# Nanobody variants against a SUI1 homolog

The target, protein translation factor SUI1 homolog from Liliopsida: MSDLDVQVPTAFDPFAEANAEDSGAGAGSKNYVHVRVQQRNGRKSLTTVQGLKKDYSYNKILKDLKKEFCCNGTVVQDPELGQVIQLQGDQRKNVATFLVQAGLAKKESIKIHGF

The starting nanobody: QLQLVESGGGLVQPGGSLRLSCEASGFSSGINVMYWYRQAPGKQRELVAFINFLGDAEYADSVKGRFTISRDNAKNTVYLQMNSLRPEDTAIYYCVTYKVIDYDIDVYWGKGTPVTVSS

The predicted pose of the binder on its target:
């Protein structure tokens, strides 16, 4: 049971200020980036990343993730979710760190889901 | 140590142009988002622009169409091209980034480079 989506204290994030849009009236429809791990076929874990901006080059992001964390991965097209990045192993922390560091998602917009 | 050093500020006439540079050093991986902030005398710091690692940029409404942020990852340098400068652009311009450690964010500010737009 993971509480990684517990809201942390506000840190410097100029993008969060713009997304707040005064009073948070639109906050209920805010898009999140979901990072999930799932265990399939016994020991093998798979990390999925969904909800990044559609304009981003997912293949470029995947290339950099594979390079940084020395893991296999692919981009798949899901009929409901759109493009989803899949990485071999439990890469939840690595992905969350990379996305925030690279400015591809805000810390508070990332939801990490575990077993 | 992560360090940010801005340069390129100065005195310029309204309608003129300046190009600011920010050289970053001490990054372990070089993967980072880069921001430009500015602070005019007596005012709060405000976001000017940022650029993510992929090169996608966003701008404050007050500078859209006049300012362009760009980066050269080989040089670990980010630029702010400021065109059609106005007196209200007078400020100290700061380069900013952060480092993520175990879900914590450590923010790094440069010393700032002053820009004065006046006739």
């Amino acid at each position: 049971m993971s509480d990684l989506d517990v809201q942390v204290p506000t840190a410097f994030d100029p993008f969060a200020e713009a997304n707040a849009e005064d009073s948070g009236a639109g906050a209920g429809s805010k898009n999140y980036v979901h990072v999930r791990v799932q265990q399939r076929n016994g020991r093998k874990s798979l990390t999925t990343v969904q909800g990044l901006k559609k304009d981003y080059s997912y293949n470029k992001i995947l290339k950099d993730l594979k390079k940084e964390f020395c893991c296999n991965g692919t981009v798949v097209q899901d009929p409901e979710l759109g493009q989803v990045i899949q990485l071999q192993g439990d890469q939840r922390k690595n992905v969350a760190t990379f996305l925030v560091q690279a400015g591809l998602a805000k810390k508070e917009s990332i939801k990490i889901h575990g077993f | 140590q992560l360090q940010l050093v801005e340069s390129g500020g100065g005195l310029v006439q309204p309608g003129g142009s300046l190009r600011l540079s920010c050289e970053a050093s001490g990054f372990s991986s070089g993967i980072n988002v880069m921001y430009w902030y500015r602070q005019a005398p007596g005012k709060q710091r405000e976001l000017v622009a940022f650029i993510n690692f992929l090169g996608d940029a966003e701008y404050a409404d007050s500078v859209k169409g006049r300012f362009t942020i760009s980066r050269d990852n080989a040089k670990n340098t980010v630029y702010l091209q400021m065109n059609s400068l106005r007196p209200e652009d007078t400020a100290i311009y700061y380069c900013v980034t952060y480092k993520v450690i175990d879900y914590d964010i450590d923010v790094y500010w440069g010393k700032g480079t002053p820009v004065t737009v006046s006739s």

The site spans two helical stretches of the target, around K60–E68 and K93–A102, and nearby loops carrying Y56, G103 and L104. Both chains are numbered sequentially, without an antibody numbering scheme. All structures and binding effects here are model predictions, and experiments might show otherwise. Each design is made from the parent, the best design up to that point.

## The binding loops along the target's K93–G103 stretch

What does Y103L do in CDR3? Predicted binding is improved, and this design becomes the parent. Tyrosine lies against target K93, whereas leucine meets A96 and K107 and keeps the backbone hydrogen bond to K107. Leucine may fit this patch better, although binder V33 loses its backbone bond to target Q101.

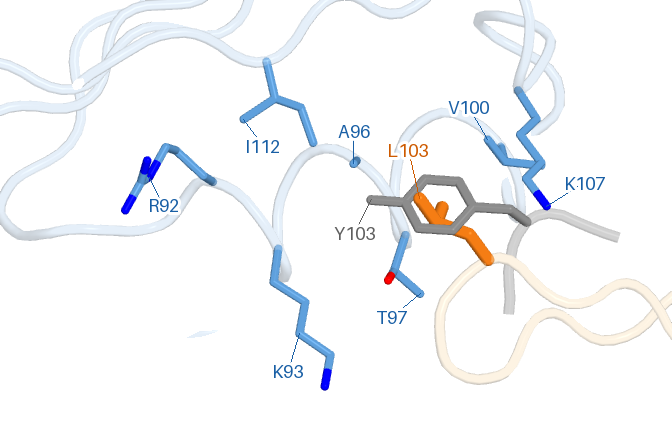
Y103L near target K93, A96 and K107, with the old side chain gray, the new one orange and target residues blue. Here and below, any dashes link polar atoms that lie close in one sampled model; the discussion ignores those that don't recur across predictions.

How do S29A and V33L fare in CDR1? Predicted affinity falls sharply. In the parent, S29 grazes target E68 and V33 rests on target G103. The variant cannot be placed reliably, so its contacts offer no explanation.

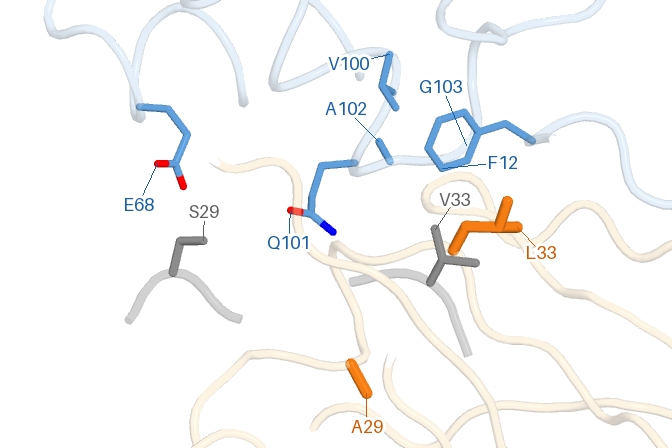
V33L and S29A with target E68, Q101 and G103.

What about N52W with K99Q? The pair is predicted to bind far worse, with no dependable bound structure. The parent's N52 hydrogen-bonds to target Y56 and touches G103, while its K99 hardly reaches the target. Tryptophan may be too bulky, but it is not tested alone.

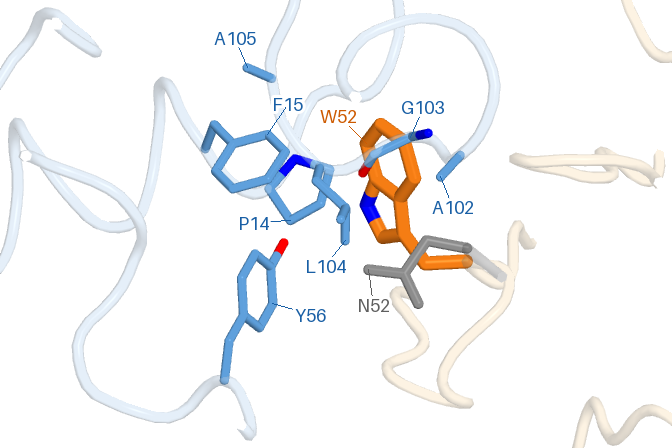
N52W laid onto the parent's pose, near target Y56 and G103.

What follows from F53M and Y98I? They come out ahead in the prediction and are carried forward. Methionine keeps the contacts with target A102 and adds I61, D64 and F98. Isoleucine lies against target V100 and Q101, giving up hydrogen bonds to both. Broader nonpolar contact may help, but the binder shifts and CDR1 contacts rearrange, so neither mutation earns sole credit.

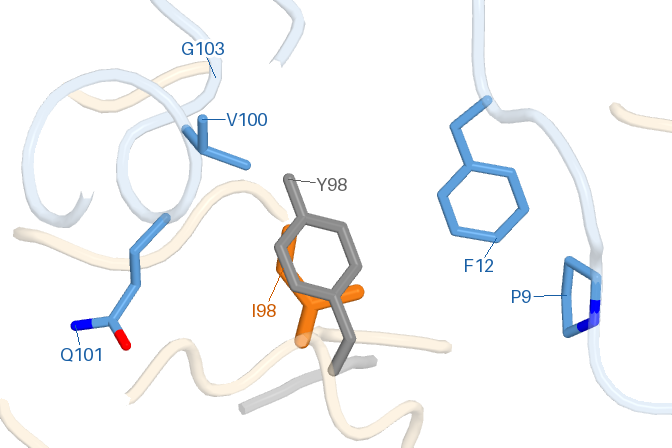
Y98I beside target F12, V100 and Q101.

How does the parent take V33N, L103V and V107F? Predicted binding is greatly reduced, and no reliable placement emerges. The parent's V33 and L103 sit on target G103 and A96 respectively, while its V107 only brushes target F12. A polar residue at 33 may be costly, though the three effects cannot be separated.

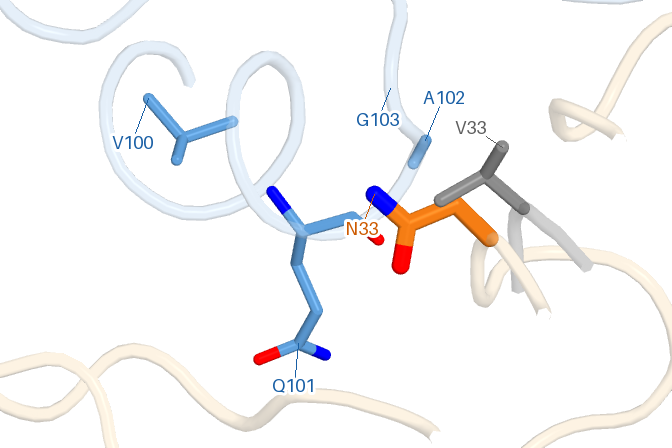
V33N near target Q101, A102 and G103.

## CDR1, CDR2 and the target's loops

Does Y35L matter? Predicted binding is essentially unchanged, and the parent stays. Tyrosine has no lasting contact here. Leucine reaches target P14, and binder I31 regains target F98, without evident benefit.

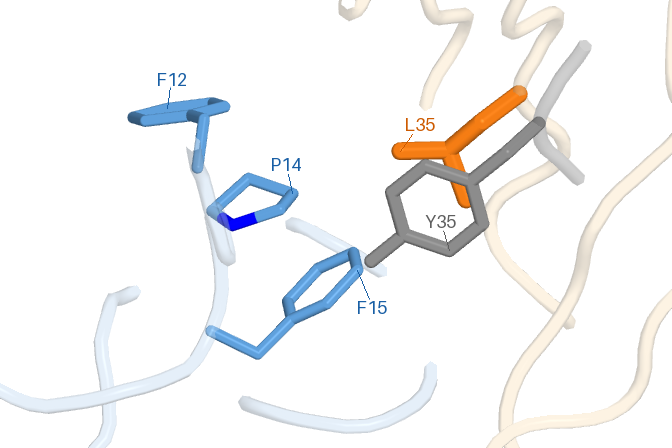
Y35L with target F12, P14 and F15.

What happens with F50W and K99L? The prediction puts this design level with the parent, which is retained. The larger ring adds target F15 to the existing P14 contact, while binder position 99 still only skims target Q101. Extra contact on this flank seems to count for little.

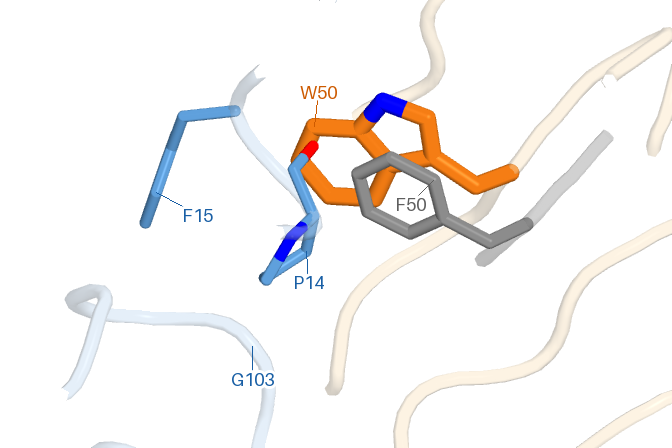
F50W beside target P14 and F15.

Where do N32H, Y35F and M53Y lead? Predicted affinity rises, and all three enter the parent. Tyrosine 53 retains target F98 and A102, trades I61 for L104, and hydrogen-bonds to D64. Binder position 32 loosens its contact with target Q101, and 35 still has no steady partner. A ring with a polar tip plausibly suits this mixed surface, though its contribution is not isolated here.

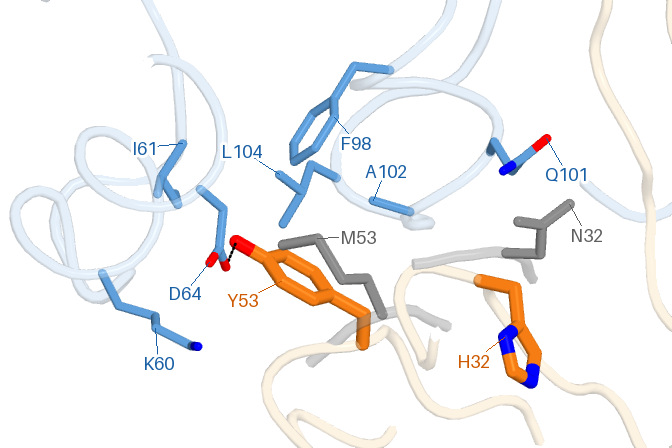
M53Y and N32H among target D64, F98, Q101, A102 and L104.

What does L54F change? Predicted affinity holds about steady, so leucine stays. Both side chains contact target Y56, K60, I61 and L104. Phenylalanine adds target S57, but the binder shifts and CDR3 loses packing against target K93 and A96, perhaps cancelling any gain.

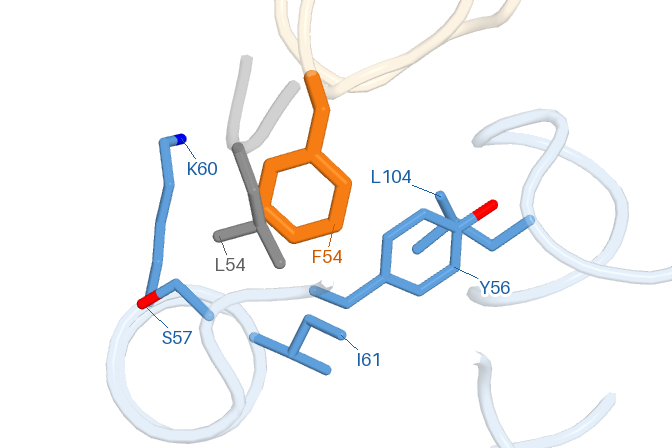
L54F among target Y56, S57, K60, I61 and L104.

And F35L with E58K? Predicted binding is about the same, and neither is kept. Binder position 35 remains without a stable contact. The charge reversal swaps a salt bridge with target K53 for one with E17 and adds contact with F12 and P14. Repulsion from target K53 may offset those gains.

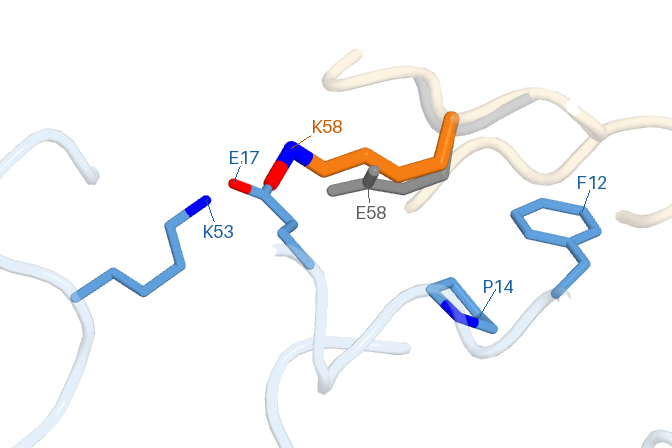
E58K near target F12, P14, E17 and K53, with the parent laid onto the new pose.

## Contacts on the two helices

What is the effect of V100N in CDR3? The design is predicted to bind worse. The binder's valine lies against target T97, V100 and Q101, while asparagine keeps only the T97 contact and the backbone bond to Q101. This helix face appears to prefer a nonpolar partner.

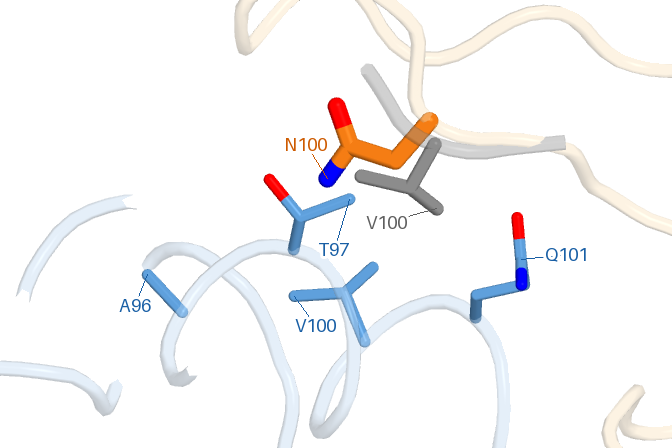
V100N by target T97, V100 and Q101, with the parent laid onto the new pose.

How does V33M compare? It comes out behind in the prediction. Methionine preserves the contacts with target Q101 and G103 and adds A102, but the binder moves and its L103 leaves target A96. The longer side chain may not fit without disturbing other contacts.

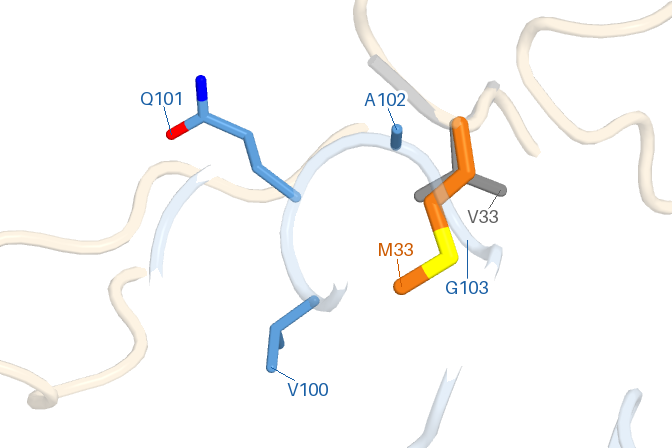
V33M by target Q101, A102 and G103, with the parent laid onto the new pose.

What comes of L54Q, K99Y and D102M? Predicted affinity falls steeply. Glutamine hydrogen-bonds to the backbone of target S57 but loses Y56, I61 and L104. Methionine forfeits the salt bridge to target K93, and binder position 99 stays marginal. Lost hydrophobic contact at 54 is a plausible cause, though not an isolated one.

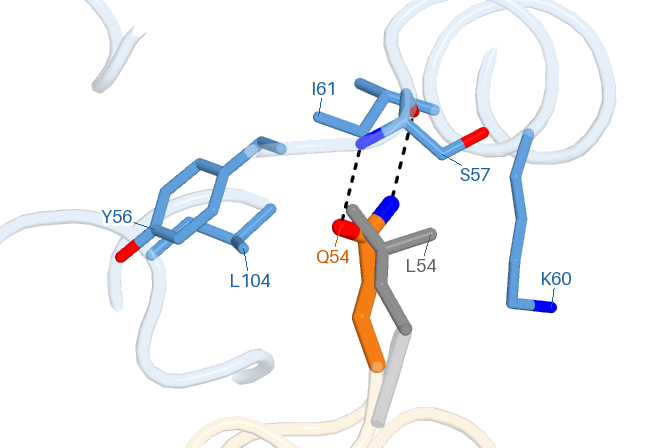
L54Q among target Y56, S57, K60, I61 and L104.

What if I31N, L54I and L103V are combined? Predicted binding is reduced. Asparagine largely withdraws from target E68, F98 and A102, isoleucine misses target I61, and valine loses target A96 and the backbone bonds to T97 and K107. Any of these losses could contribute.

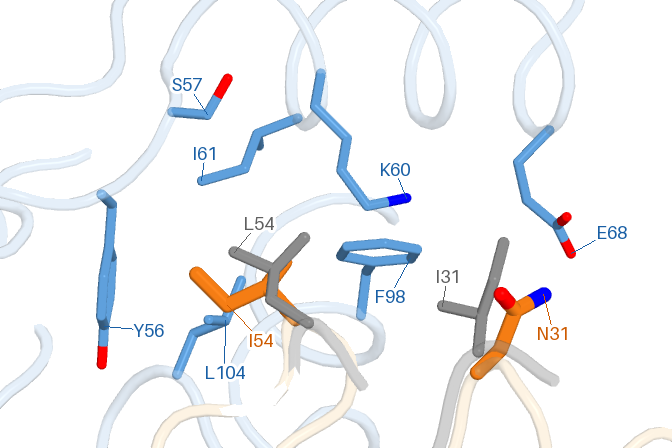
L54I and I31N with target Y56, I61, E68 and F98.

How does Y53Q perform? It lands far behind the parent in the prediction. Glutamine still hydrogen-bonds to target D64 and A102, but no longer packs against D64, F98 or L104. This suggests that hydrogen bonding cannot replace the ring's broad nonpolar surface.

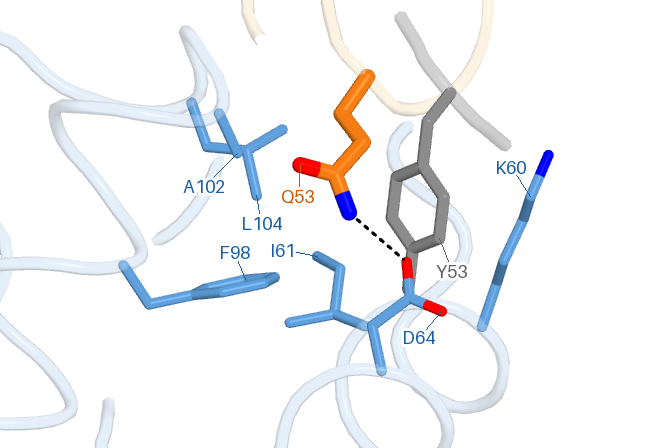
Y53Q among target D64, F98, A102 and L104.

## Around target Q101, G103 and F15

What do F35Y and I98T bring? Predicted binding is effectively unchanged, and the parent stands. Neither ring at 35 has a steady contact. Threonine exchanges packing against target V100 and Q101 for a backbone hydrogen bond to Q101, possibly an even trade.

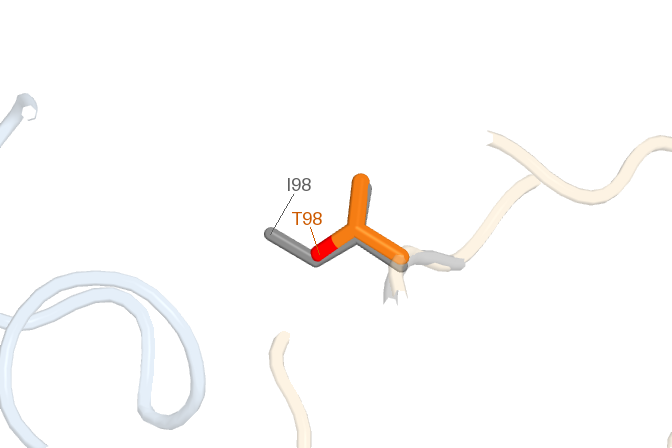
I98T, with the parent laid onto the new pose and no target residue close enough to draw.

What about V33I, F50L and D102S? Predicted affinity scarcely moves, and none is adopted. Isoleucine keeps valine's contacts and adds target F15, hinting that binder position 33 suits side chains branched near the backbone. Leucine 50 only grazes target A18. Serine loses the salt bridge to target K93, which may therefore be dispensable.

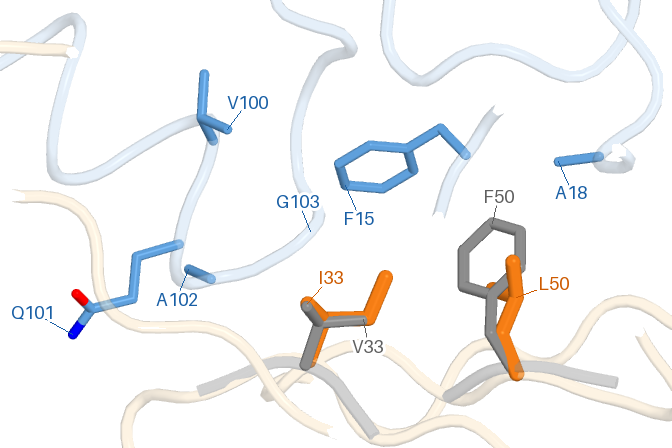
V33I and F50L with target F15, A18, Q101 and G103.

How do H32Q, F50Y and N52E act together? The design is predicted to bind worse. Glutamine gains contact with target Q101, tyrosine reaches target F15 and A18, and glutamate stays on target G103, while binder Y53 loses packing against target D64. Burying a charge at 52 may be costly, but the contacts do not settle the cause.

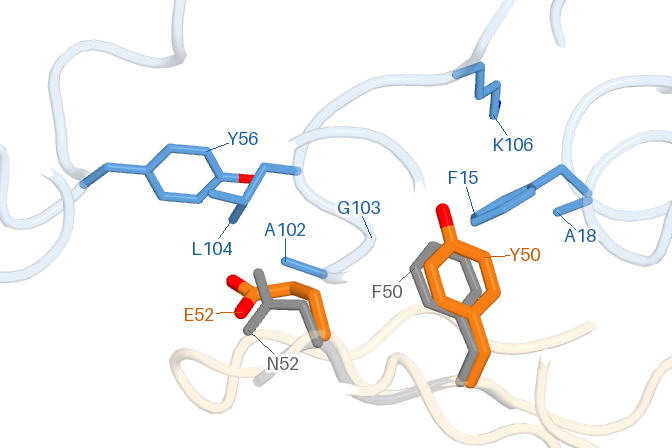
N52E and F50Y with target F15, A18, Y56 and G103.

## The whole interface

The best design overall: QLQLVESGGGLVQPGGSLRLSCEASGFSSGIHVMFWYRQAPGKQRELVAFINYLGDAEYADSVKGRFTISRDNAKNTVYLQMNSLRPEDTAIYYCVTIKVIDLDIDVYWGKGTPVTVSS

It carries N32H, Y35F, F53Y, Y98I and Y103L, and is predicted to bind far better than the starting nanobody, with a confidently modelled interface.

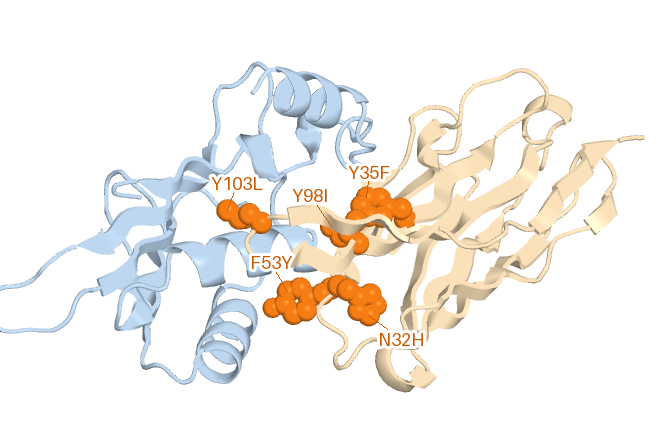
The final complex, with the target pale blue, the binder pale orange and side chains that differ from the start as orange spheres.

What does this target want from a binder? The predictions favor nonpolar contact across both helices, supported by hydrogen bonds. In CDR2, that means tyrosine at 53, bonding to target D64 while covering F98, A102 and L104, and leucine or phenylalanine at 54 against target Y56 and I61. In CDR3, they favor valine at 100 on the helix face and leucine at 103 beside target A96. In CDR1, valine or isoleucine suits position 33 over target G103, and the best design keeps I31 against target F98.

Binder positions 35, 50, 58 and 102 appear more tolerant. The predictions disfavor glutamine at 53, asparagine at 100 and methionine at 33. With less certainty, because the mutations come in combinations, they also argue against bulk or charge at 52, polar side chains at 31, 33 or 54, leucine at 33 and valine at 103.